Designing an antibody against an archaeal heavy-metal-associated domain

The target is a heavy-metal-associated domain-containing protein from Archaea.

Target sequence: MVDRTYTMHIGGMTCDGCSGRVSSVLLSTPGIIEAKISHNSNSGVIVAHESFSSREIIKIIQSTGYEANEK

Starting antibody Fv, numbered sequentially along each chain: VH: QVQLVQSGGGVVQPRRSLRLSCAASGFTISDDGMHWVRQAPGKGLEWVAVIWGDIGLIYYADSVKGRFTVSRDNSKNTLYLQMNSLRAEDTSVYYCARNRYDPEIGFFGIRDMATWGQGTLVTVSS VL: QPVLTQPPSASGSPGQRVTISCSGSSSKFRYVLVNWYQQLPGTAPKLLIYSNNLRPSGVPDRFSGSKSGTSASLAISGLQSEDEAVYYCAAYVPSSSSSVVFGGGTKLTVL

The two are predicted to dock like this:
């Protein structure tokens, strides 16, 4: 099993509730292993199964209503 | 209308094999997550396995790894559970269940079990 | 392995409000979404609540869910005799070998 780590810029989060919601959606996605999301640093570190691309992770984050791009 | 119709249960001796079927209608199983969940007589629900259709991931409970195999036949819209090396503790009603795709939440949808089959009894008796 | 713990039984009278708790054994449960299933006697489980507090179409609004930290709760108001069932909480737990965890179930009796 090979995991990949993605570091993301995530814009528009203003509180713990915002980052918590992003974490919950990511962690509910099959193949996402870890998601540490910080509204204070506008960032997230995501560990995912090797079948994920950064594009797919960006789309998941964007579905929560926040800006996302790979750092 | 979404339906899951199960078949293939029965009484088998320990160490033998059995294959369960779960035929779907009203949706395409290759688009969704499909689960197997079992319930021993008088006991609670125990998750067994899932196959995620759009990303090709399959996960198993530790209690069945190496003995059970999930598969599907997209042309028949049917989910299968191949159960090998059966043990008495595998005696249960086996359910298949559909994990809904929700395009508003995104690519992978909601992590629930929205639709369940009727259940199939498997008895492993000595 | 992470565990969801429920009381084994609960009871209430018709018209009352009853709550069923679901406690997570691990900090992993803080951010996971909790679902609730109703299992009437002799039937397959039915999805009652998803994503902590959302109801599928056809589920009455007297069923509600909530989550705080690693604990979740199902509330049933206006209790009716047909609510007599076993209720399960569940969560998808991500890891290298991701799994779904069910609580042990709570048998609700309507007196």
């Amino acid at each position: 099993m090979v995991d990949r780590t993605y570091t993301m810029h995530i814009g528009g989060m203003t509180c713990d509730g915002c980052s918590g919601r992003v974490s919950s959606v990511l962690l509910s996605t099959p193949g996402i292993i870890e998601a540490k999301i910080s509204h204070n640093s506008n960032s997230g570190v995501i560990v995912a199964h090797e079948s994920f691309s950064s594009r797919e992770i960006i789309k998941i984050i964007q579905s929560t209503g926040y800006e996302a791009n790979e750092k | 209308q979404v339906q899951l119709v199960q078949s293939g249960g029965g009484v088998v001796q320990p160490r033998r094999s059995l294959r369960l079927s779960c035929a779907a209608s009203g949706f395409t199983i290759s688009d969704d997550g499909m689960h197997w969940v079992r319930q021993a007589p008088g006991k609670g629900l125990e998750w067994v396995a899932v196959i995620w259709g759009d990303i090709g991931l399959i996960y198993y409970a530790d209690s069945v790894k190496g003995r059970f195999t999930v598969s599907r036949d997209n042309s028949k819209n049917t989910l299968y559970l191949q159960m090998n090396s059966l043990r008495a503790e595998d005696t249960s009603v086996y359910y298949c269940a559909r994990n809904r795709y929700d395009p508003e939440i995104g690519f992978f949808g909601i992590r629930d079990m929205a639709t369940w089959g009727q259940g199939t009894l498997v008895t492993v008796s000595s | 392995q992470p565990v969801l713990t429920q009381p084994p039984s609960a009871s209430g009278s018709p018209g009352q409000r009853v709550t069923i708790s679901c406690s997570g054994s691990s900090s992993k449960f803080r951010y996971v979404l909790v679902n609730w299933y109703q299992q009437l006697p002799g039937t397959a489980p039915k999805l009652l609540i998803y994503s902590n507090n959302l109801r599928p179409s056809g589920v009455p609004d007297r069923f509600s869910g909530s989550k705080s930290g690693t604990s979740a709760s199902l509330a049933i108001s206006g209790l009716q005799s047909e609510d007599e069932a076993v209720y399960y909480c569940a969560a998808y737990v991500p890891s290298s070998s991701s799994s779904v965890v069910f609580g042990g179930g709570t048998k609700l009796t309507v007196l």

All structures and effects on binding described here are computed predictions, not measurements.

Q: What do heavy L57S, Y59G and E104L, together with light S95R, do to the starting design?

A: The mutant is predicted to bind worse. Neither it nor the starting design settles into a reliable position on the target, so no contacts can explain the difference. The starting design remains the baseline.

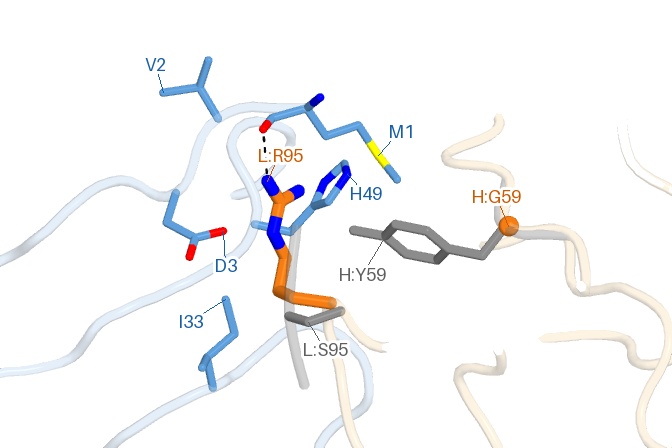
Light S95R and heavy Y59G near target Met1, Val2, Asp3, Ile33 and His49, with the old binder overlaid on the new pose; close-ups show old side chains in gray, new ones in orange and target residues in blue. Only one of the repeated predictions is pictured each time, with dashes for its possible hydrogen bonds; the description keeps to bonds found in a majority of the models.

Q: What about valine at two of those positions, heavy L57V and light S95V?

A: The pair is expected to hurt. The placement is still uncertain, leaving the cause unknown, and neither replacement is kept.

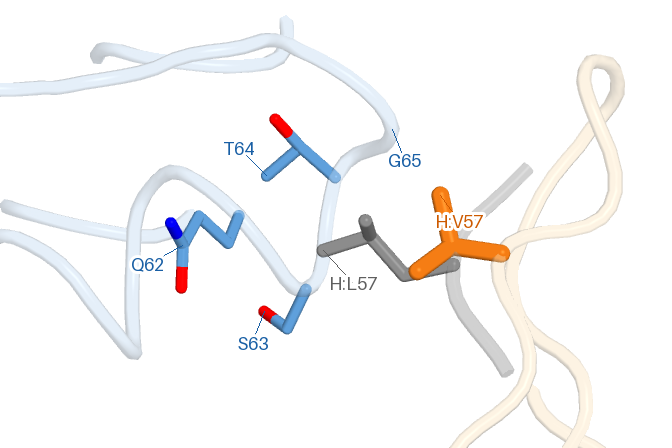
Heavy L57V near target Gln62, Ser63, Thr64 and Gly65, with the old binder overlaid on the new pose.

Q: How does a mutant with heavy I55V, F107G and R111K and light L33N compare?

A: It is predicted to bind worse than the baseline. The replacements mostly remove hydrophobic bulk, but without a dependable model of the complex the loss cannot be traced to that. They are dropped.

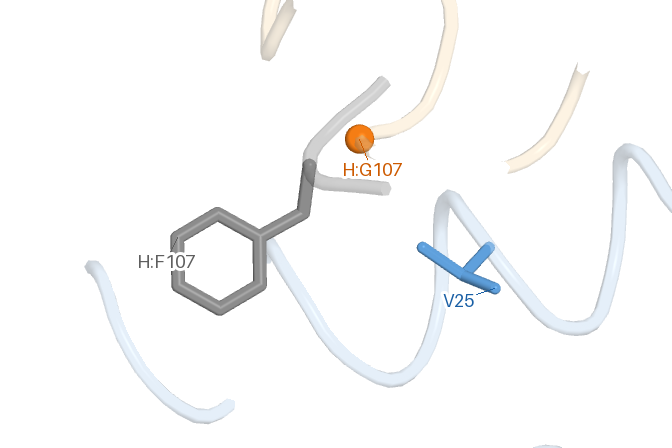
Heavy F107G near target Val25, with the old binder overlaid on the new pose.

Q: What follows from heavy G106E with light L33R, S95L and S96T?

A: These replacements are predicted to destabilize the complex. Again no clear binding arrangement emerges to show why, and the baseline stands.

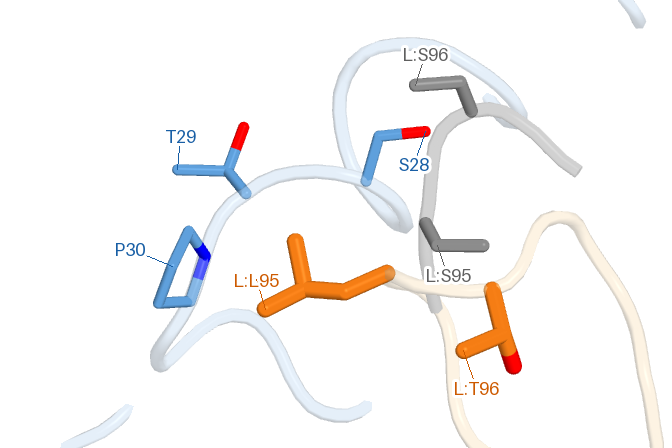
Light S95L and S96T near target Ser28, Thr29 and Pro30, with the old binder overlaid on the new pose.

Q: Suppose two leucines become amides, through heavy L57N and light L33Q. What happens?

A: This is expected to hurt, and the mutant is set aside. Its position on the target is too uncertain for a structural explanation.

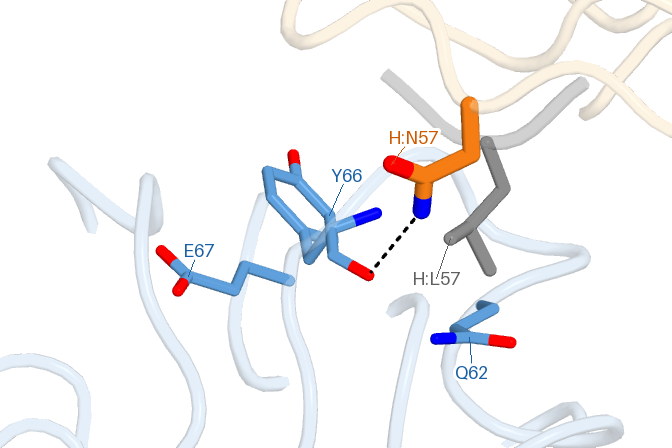
Heavy L57N near target Gln62, Tyr66 and Glu67, with the old binder overlaid on the new pose.

Q: What is the effect of heavy G109V with light S96R?

A: The mutant is predicted to bind far better and becomes the baseline. A well-defined interface now appears. Light Arg96, in CDR-L3, forms a salt bridge with target Asp3, hydrogen-bonds to the backbone of target Met1 and lies against target Ile33. Arginine suits such a spot because its long stem can cover a hydrophobic residue while its charged tip reaches an acid. Heavy Val109, in CDR-H3, supplies a nonpolar side chain that rests on target Pro30. Either replacement, or both, could account for the gain.

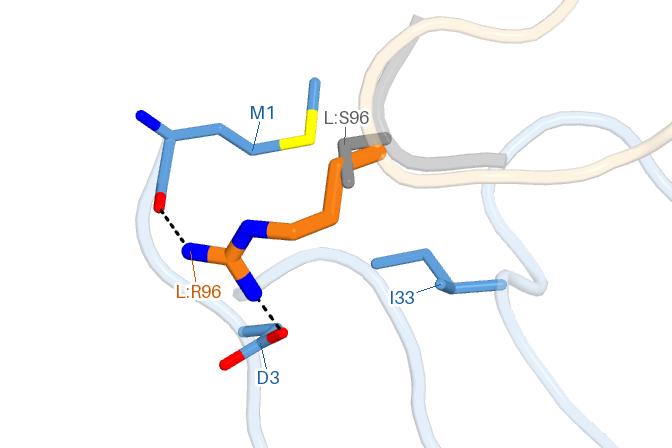
Light S96R with target Met1, Asp3 and Ile33.

Q: How does the new baseline respond to heavy F107Y and light P94L?

A: They are expected to hurt badly and are discarded. In the baseline, heavy Phe107 touches target Ile60 and light Pro94 touches target Leu27, whereas the mutant has no reliable placement. Tyrosine adds a hydroxyl at a hydrophobic contact, and losing proline may loosen the loop that carries light Arg96. Both are plausible causes.

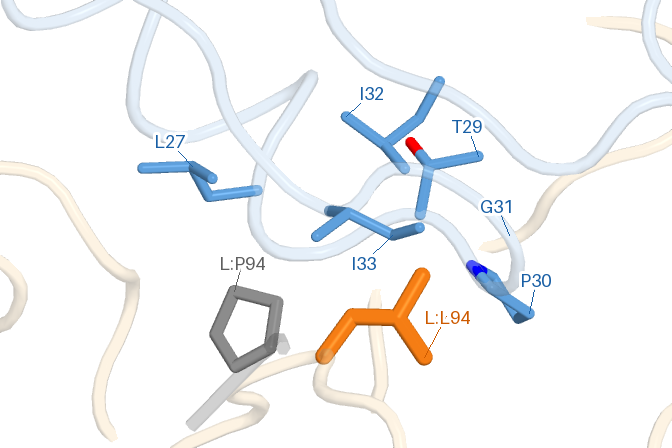
Light P94L with target Leu27 and the stretch from Thr29 to Ile33.

Q: What comes of heavy R111Q with light Y31D and S97N?

A: Together they are predicted to stabilize the complex, and all three enter the baseline. Light Tyr31, in CDR-L1, leans on target Gly20 and Ser23. Asp31 gives up Gly20 but adds a hydrogen bond to Ser23, and keeps the bond from its own backbone to target Ser24. A short hydrogen-bond acceptor seems well matched to this serine-rich helix face.

Heavy Arg111 reaches target Ser28, Thr29 and Pro30, while Gln111 keeps only the packing and backbone hydrogen bond at Ser28. Nearby, heavy Phe108 gains contact with target Pro30, and the heavy Val109 backbone bonds to target Ser28. Light position 97 makes no lasting contact in either form. The credit cannot be divided among the three.

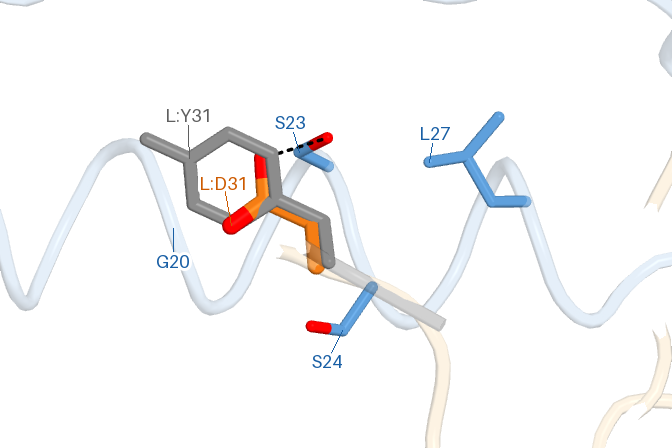
Light Y31D with target Gly20, Ser23, Ser24 and Leu27.

Q: What do heavy L57A and light Y92R and R96Y do?

A: The mutant is predicted to bind far worse and is not kept. It no longer has a well-defined position. The replacements shorten heavy Leu57, which meets target Pro30 and His49, put a charge where light Tyr92 grazes target Leu27 through Gly31, and remove light Arg96. Tyrosine cannot reproduce that arginine's salt bridge to target Asp3, which may be part of the cost.

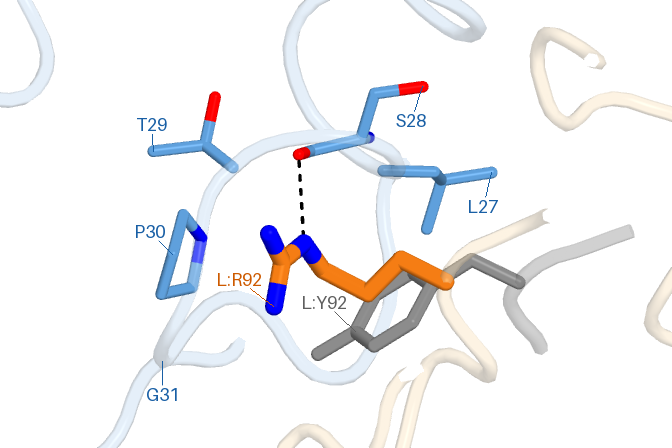
Light Y92R with target Leu27, Ser28, Thr29, Pro30 and Gly31.

Q: How do light D31Q and R96L fare together?

A: They are predicted to destabilize the complex greatly, so the baseline stays. Light Leu96 only brushes target Met1, Asp3 and Ile33, and the salt bridge is gone. Light Gln31 keeps the backbone bond to target Ser24 but exchanges the hydrogen bond to Ser23 for packing against Leu27. Heavy Val109 also loses its backbone bond to target Ser28. Added hydrophobicity appears to be a poor substitute for these polar pairings.

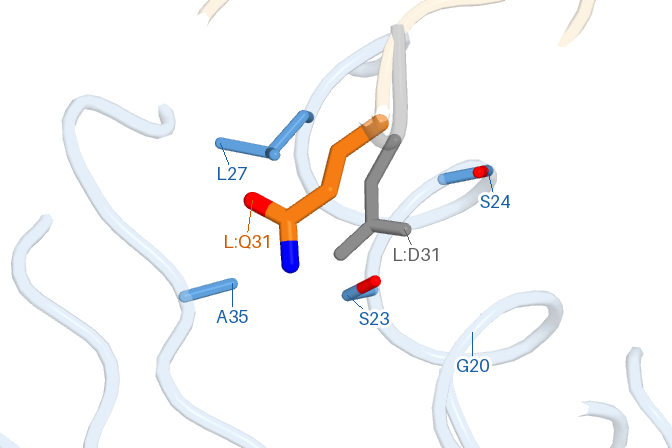
Light D31Q with target Gly20, Ser23, Ser24, Leu27 and Ala35.

Q: What is the result of heavy F107L and I110G with light V32L and L33F?

A: This set is expected to help, and the mutant becomes the baseline. Light Leu32 reaches target Leu27, where valine has no steady contact. Light Phe33 spreads over target Ser24, Val25 and Ser28, where leucine covers only Ser24.

The heavy chain gives up some ground. Its Leu107 holds target Ile60 but not Phe52 or Glu56, and its Val109 and Gln111 lose their bonds to target Ser28. Heavy position 110 has no steady contact before or after. Fuller coverage of the helix by CDR-L1 may outweigh these losses, though no replacement is tested alone.

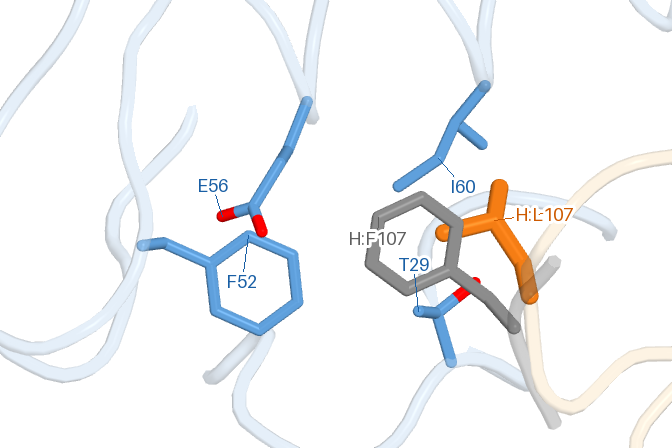
Heavy F107L with target Thr29, Phe52, Glu56 and Ile60.

Q: What happens with heavy M113L and light N53D?

A: Predicted binding is about the same, and the baseline is retained. Neither position makes lasting contact with the target, before or after, which probably explains the tolerance. Heavy Gln111 regains its packing and hydrogen bond at target Ser28 without evident benefit.

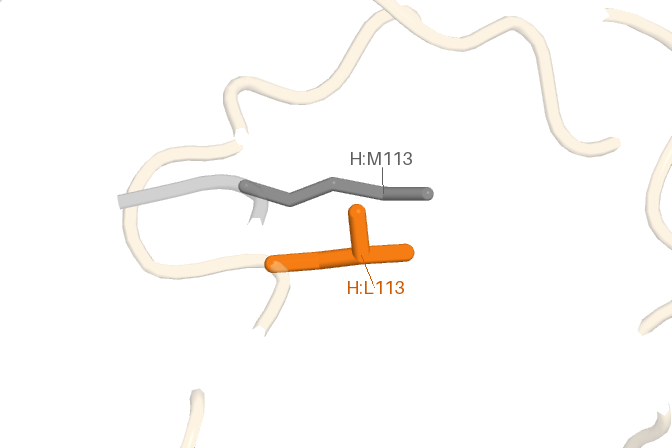
Heavy M113L, with no target residue close enough to be drawn.

Q: What about heavy R100E and L107G, combined with light D31Y and R96S?

A: The combination is expected to hurt a great deal and is rejected. Three contacts suffer at once: heavy Gly107 has no side chain for target Ile60, light Tyr31 keeps only its backbone bond to target Ser24, and light Ser96 lacks the length and charge to pair with target Asp3. The charge reversal at heavy position 100 involves no steady contact. Heavy Gln111 recovers its bond to target Ser28, apparently too little to compensate.

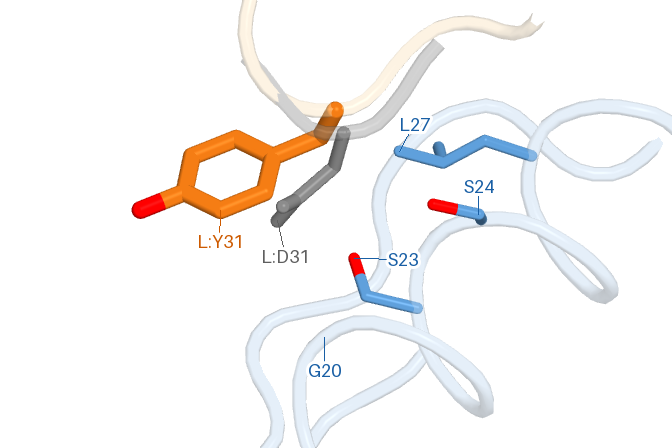
Light D31Y with target Gly20, Ser23, Ser24 and Leu27.

Q: What do two replacements in CDR-H2, heavy L57S and Y59N, do?

A: The mutant is predicted to bind worse and is not carried forward. Heavy Leu57 rests against target His49 and heavy Tyr59 skims target Gly31, but neither smaller polar residue maintains contact. This suggests that even the edge of the interface benefits from side chains large enough to reach the target.

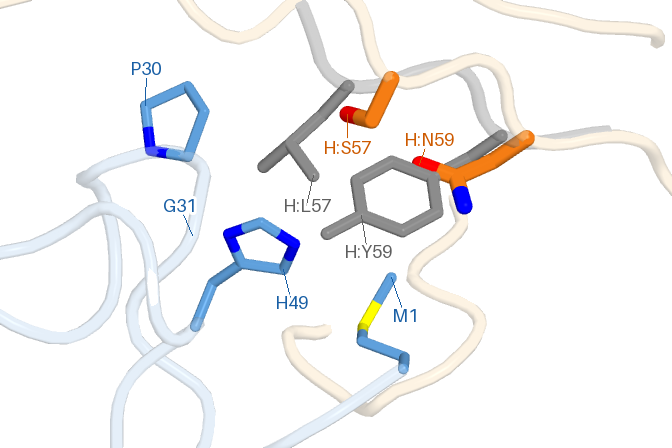
Heavy L57S and Y59N with target Met1, Pro30, Gly31 and His49.

Q: And if heavy L57S comes with light Y92H, P94K and S95V?

A: A large destabilization is predicted, and the baseline holds. In the baseline, heavy Leu57 meets target His49, light Tyr92 lies on target Ser28, light Pro94 sits against target Leu27 and Ile33, and light Ser95 just reaches Ile33. The mutant cannot be placed with confidence. A flexible, charged lysine seems ill suited to proline's hydrophobic niche, although the other replacements may share the blame.

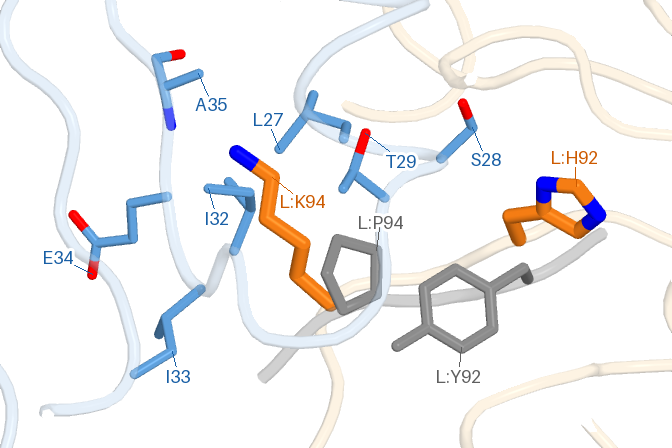
Light P94K and Y92H near target Leu27, Ser28, Thr29 and Ile32 through Ala35, with the mutant overlaid on the earlier design's pose.

Q: How does heavy L57E with light D31Q compare?

A: It is predicted to bind worse, and both replacements are dropped. Heavy Glu57 makes only glancing contact with target Met1 and His49. Light Gln31 again leaves target Ser23, now touching Leu27 and bonding to the Ala35 backbone. Light Pro94 and Arg96 both lose contact with target Ile33, while heavy Gln111 returns to target Ser28. The penalty is smaller than when D31Q accompanies R96L, which hints that light Arg96 matters, though the baselines differ.

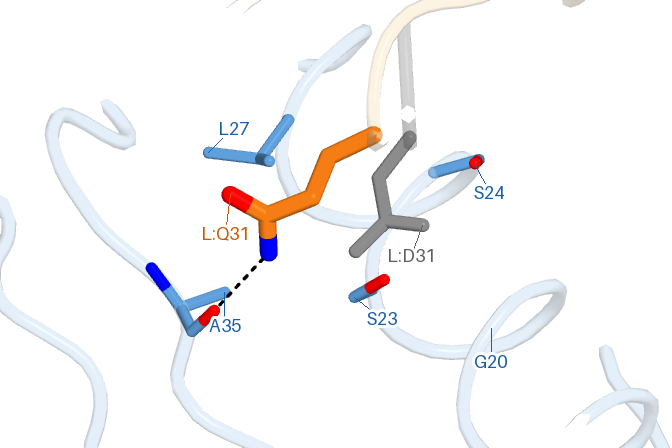
Light D31Q with target Gly20, Ser23, Ser24, Leu27 and Ala35.

Q: What is the effect of heavy Y59L and L107R?

A: They are expected to hurt severely, leaving the baseline in place. Heavy Arg107 loses leucine's contact with target Ile60, plausibly because a charge suits that hydrophobic spot poorly, and the antibody shifts. Heavy Leu59 and light Tyr92 now meet target Pro30, and heavy Trp52 reaches target Thr29 and Phe52. However, heavy Phe108 leaves Pro30 and light Asp31 leaves target Ser23, so the new contacts come at the expense of established ones.

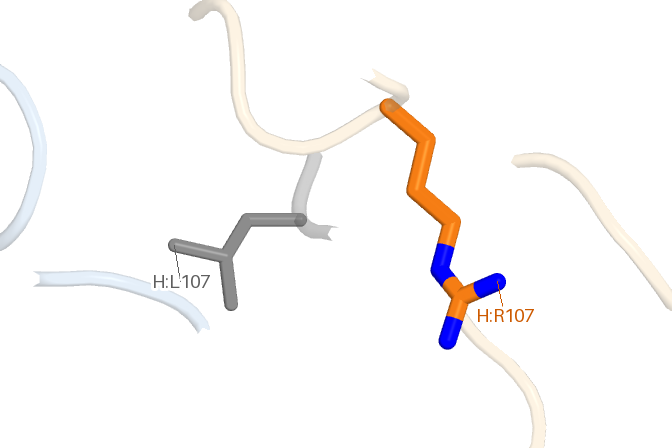
Heavy L107R, with the old binder overlaid on the new pose and no target residue close enough to be drawn.

The best design overall carries heavy F107L, G109V, I110G and R111Q and light Y31D, V32L, L33F, S96R and S97N. It is predicted to bind far better than the starting design, with a confidently modelled interface.

Final sequence: VH: QVQLVQSGGGVVQPRRSLRLSCAASGFTISDDGMHWVRQAPGKGLEWVAVIWGDIGLIYYADSVKGRFTVSRDNSKNTLYLQMNSLRAEDTSVYYCARNRYDPEIGLFVGQDMATWGQGTLVTVSS VL: QPVLTQPPSASGSPGQRVTISCSGSSSKFRDLFVNWYQQLPGTAPKLLIYSNNLRPSGVPDRFSGSKSGTSASLAISGLQSEDEAVYYCAAYVPSRNSSVVFGGGTKLTVL

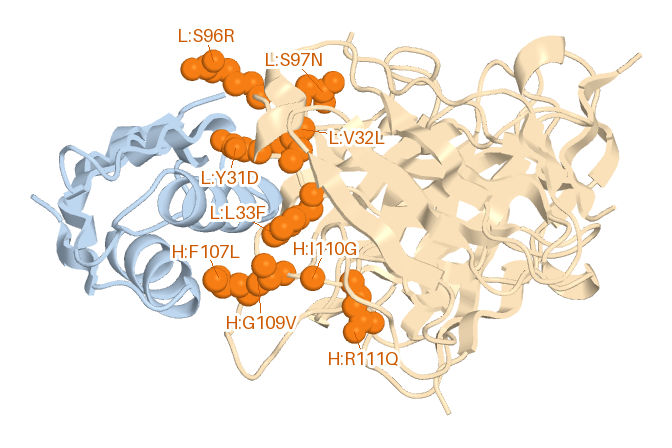
The whole final complex, with the target in pale blue, the binder in pale orange and side chains that differ from the start as orange spheres.

For this target, the predictions favor hydrophobic packing flanked by two polar anchors. One anchor is a long, positive side chain at light 96, where arginine pairs with target Asp3 and covers Met1 and Ile33. The other is a short acceptor at light 31, where aspartate bonds to target Ser23. Between them, light Leu32, Phe33, Tyr92 and Pro94 provide nonpolar and aromatic surface for target Ser24, Val25, Leu27, Ser28 and Ile33. On the heavy chain, Trp52, Ile55 and Phe108 gather around target Pro30, while leucines at 57 and 107 meet target His49 and Ile60.

The predictions argue against giving up light Arg96, Pro94 or Asp31, shrinking heavy Leu57 or making it polar, and putting glycine or a polar group at heavy 107. Since every mutant combines several replacements, these preferences are inferred from recurring patterns and modelled contacts.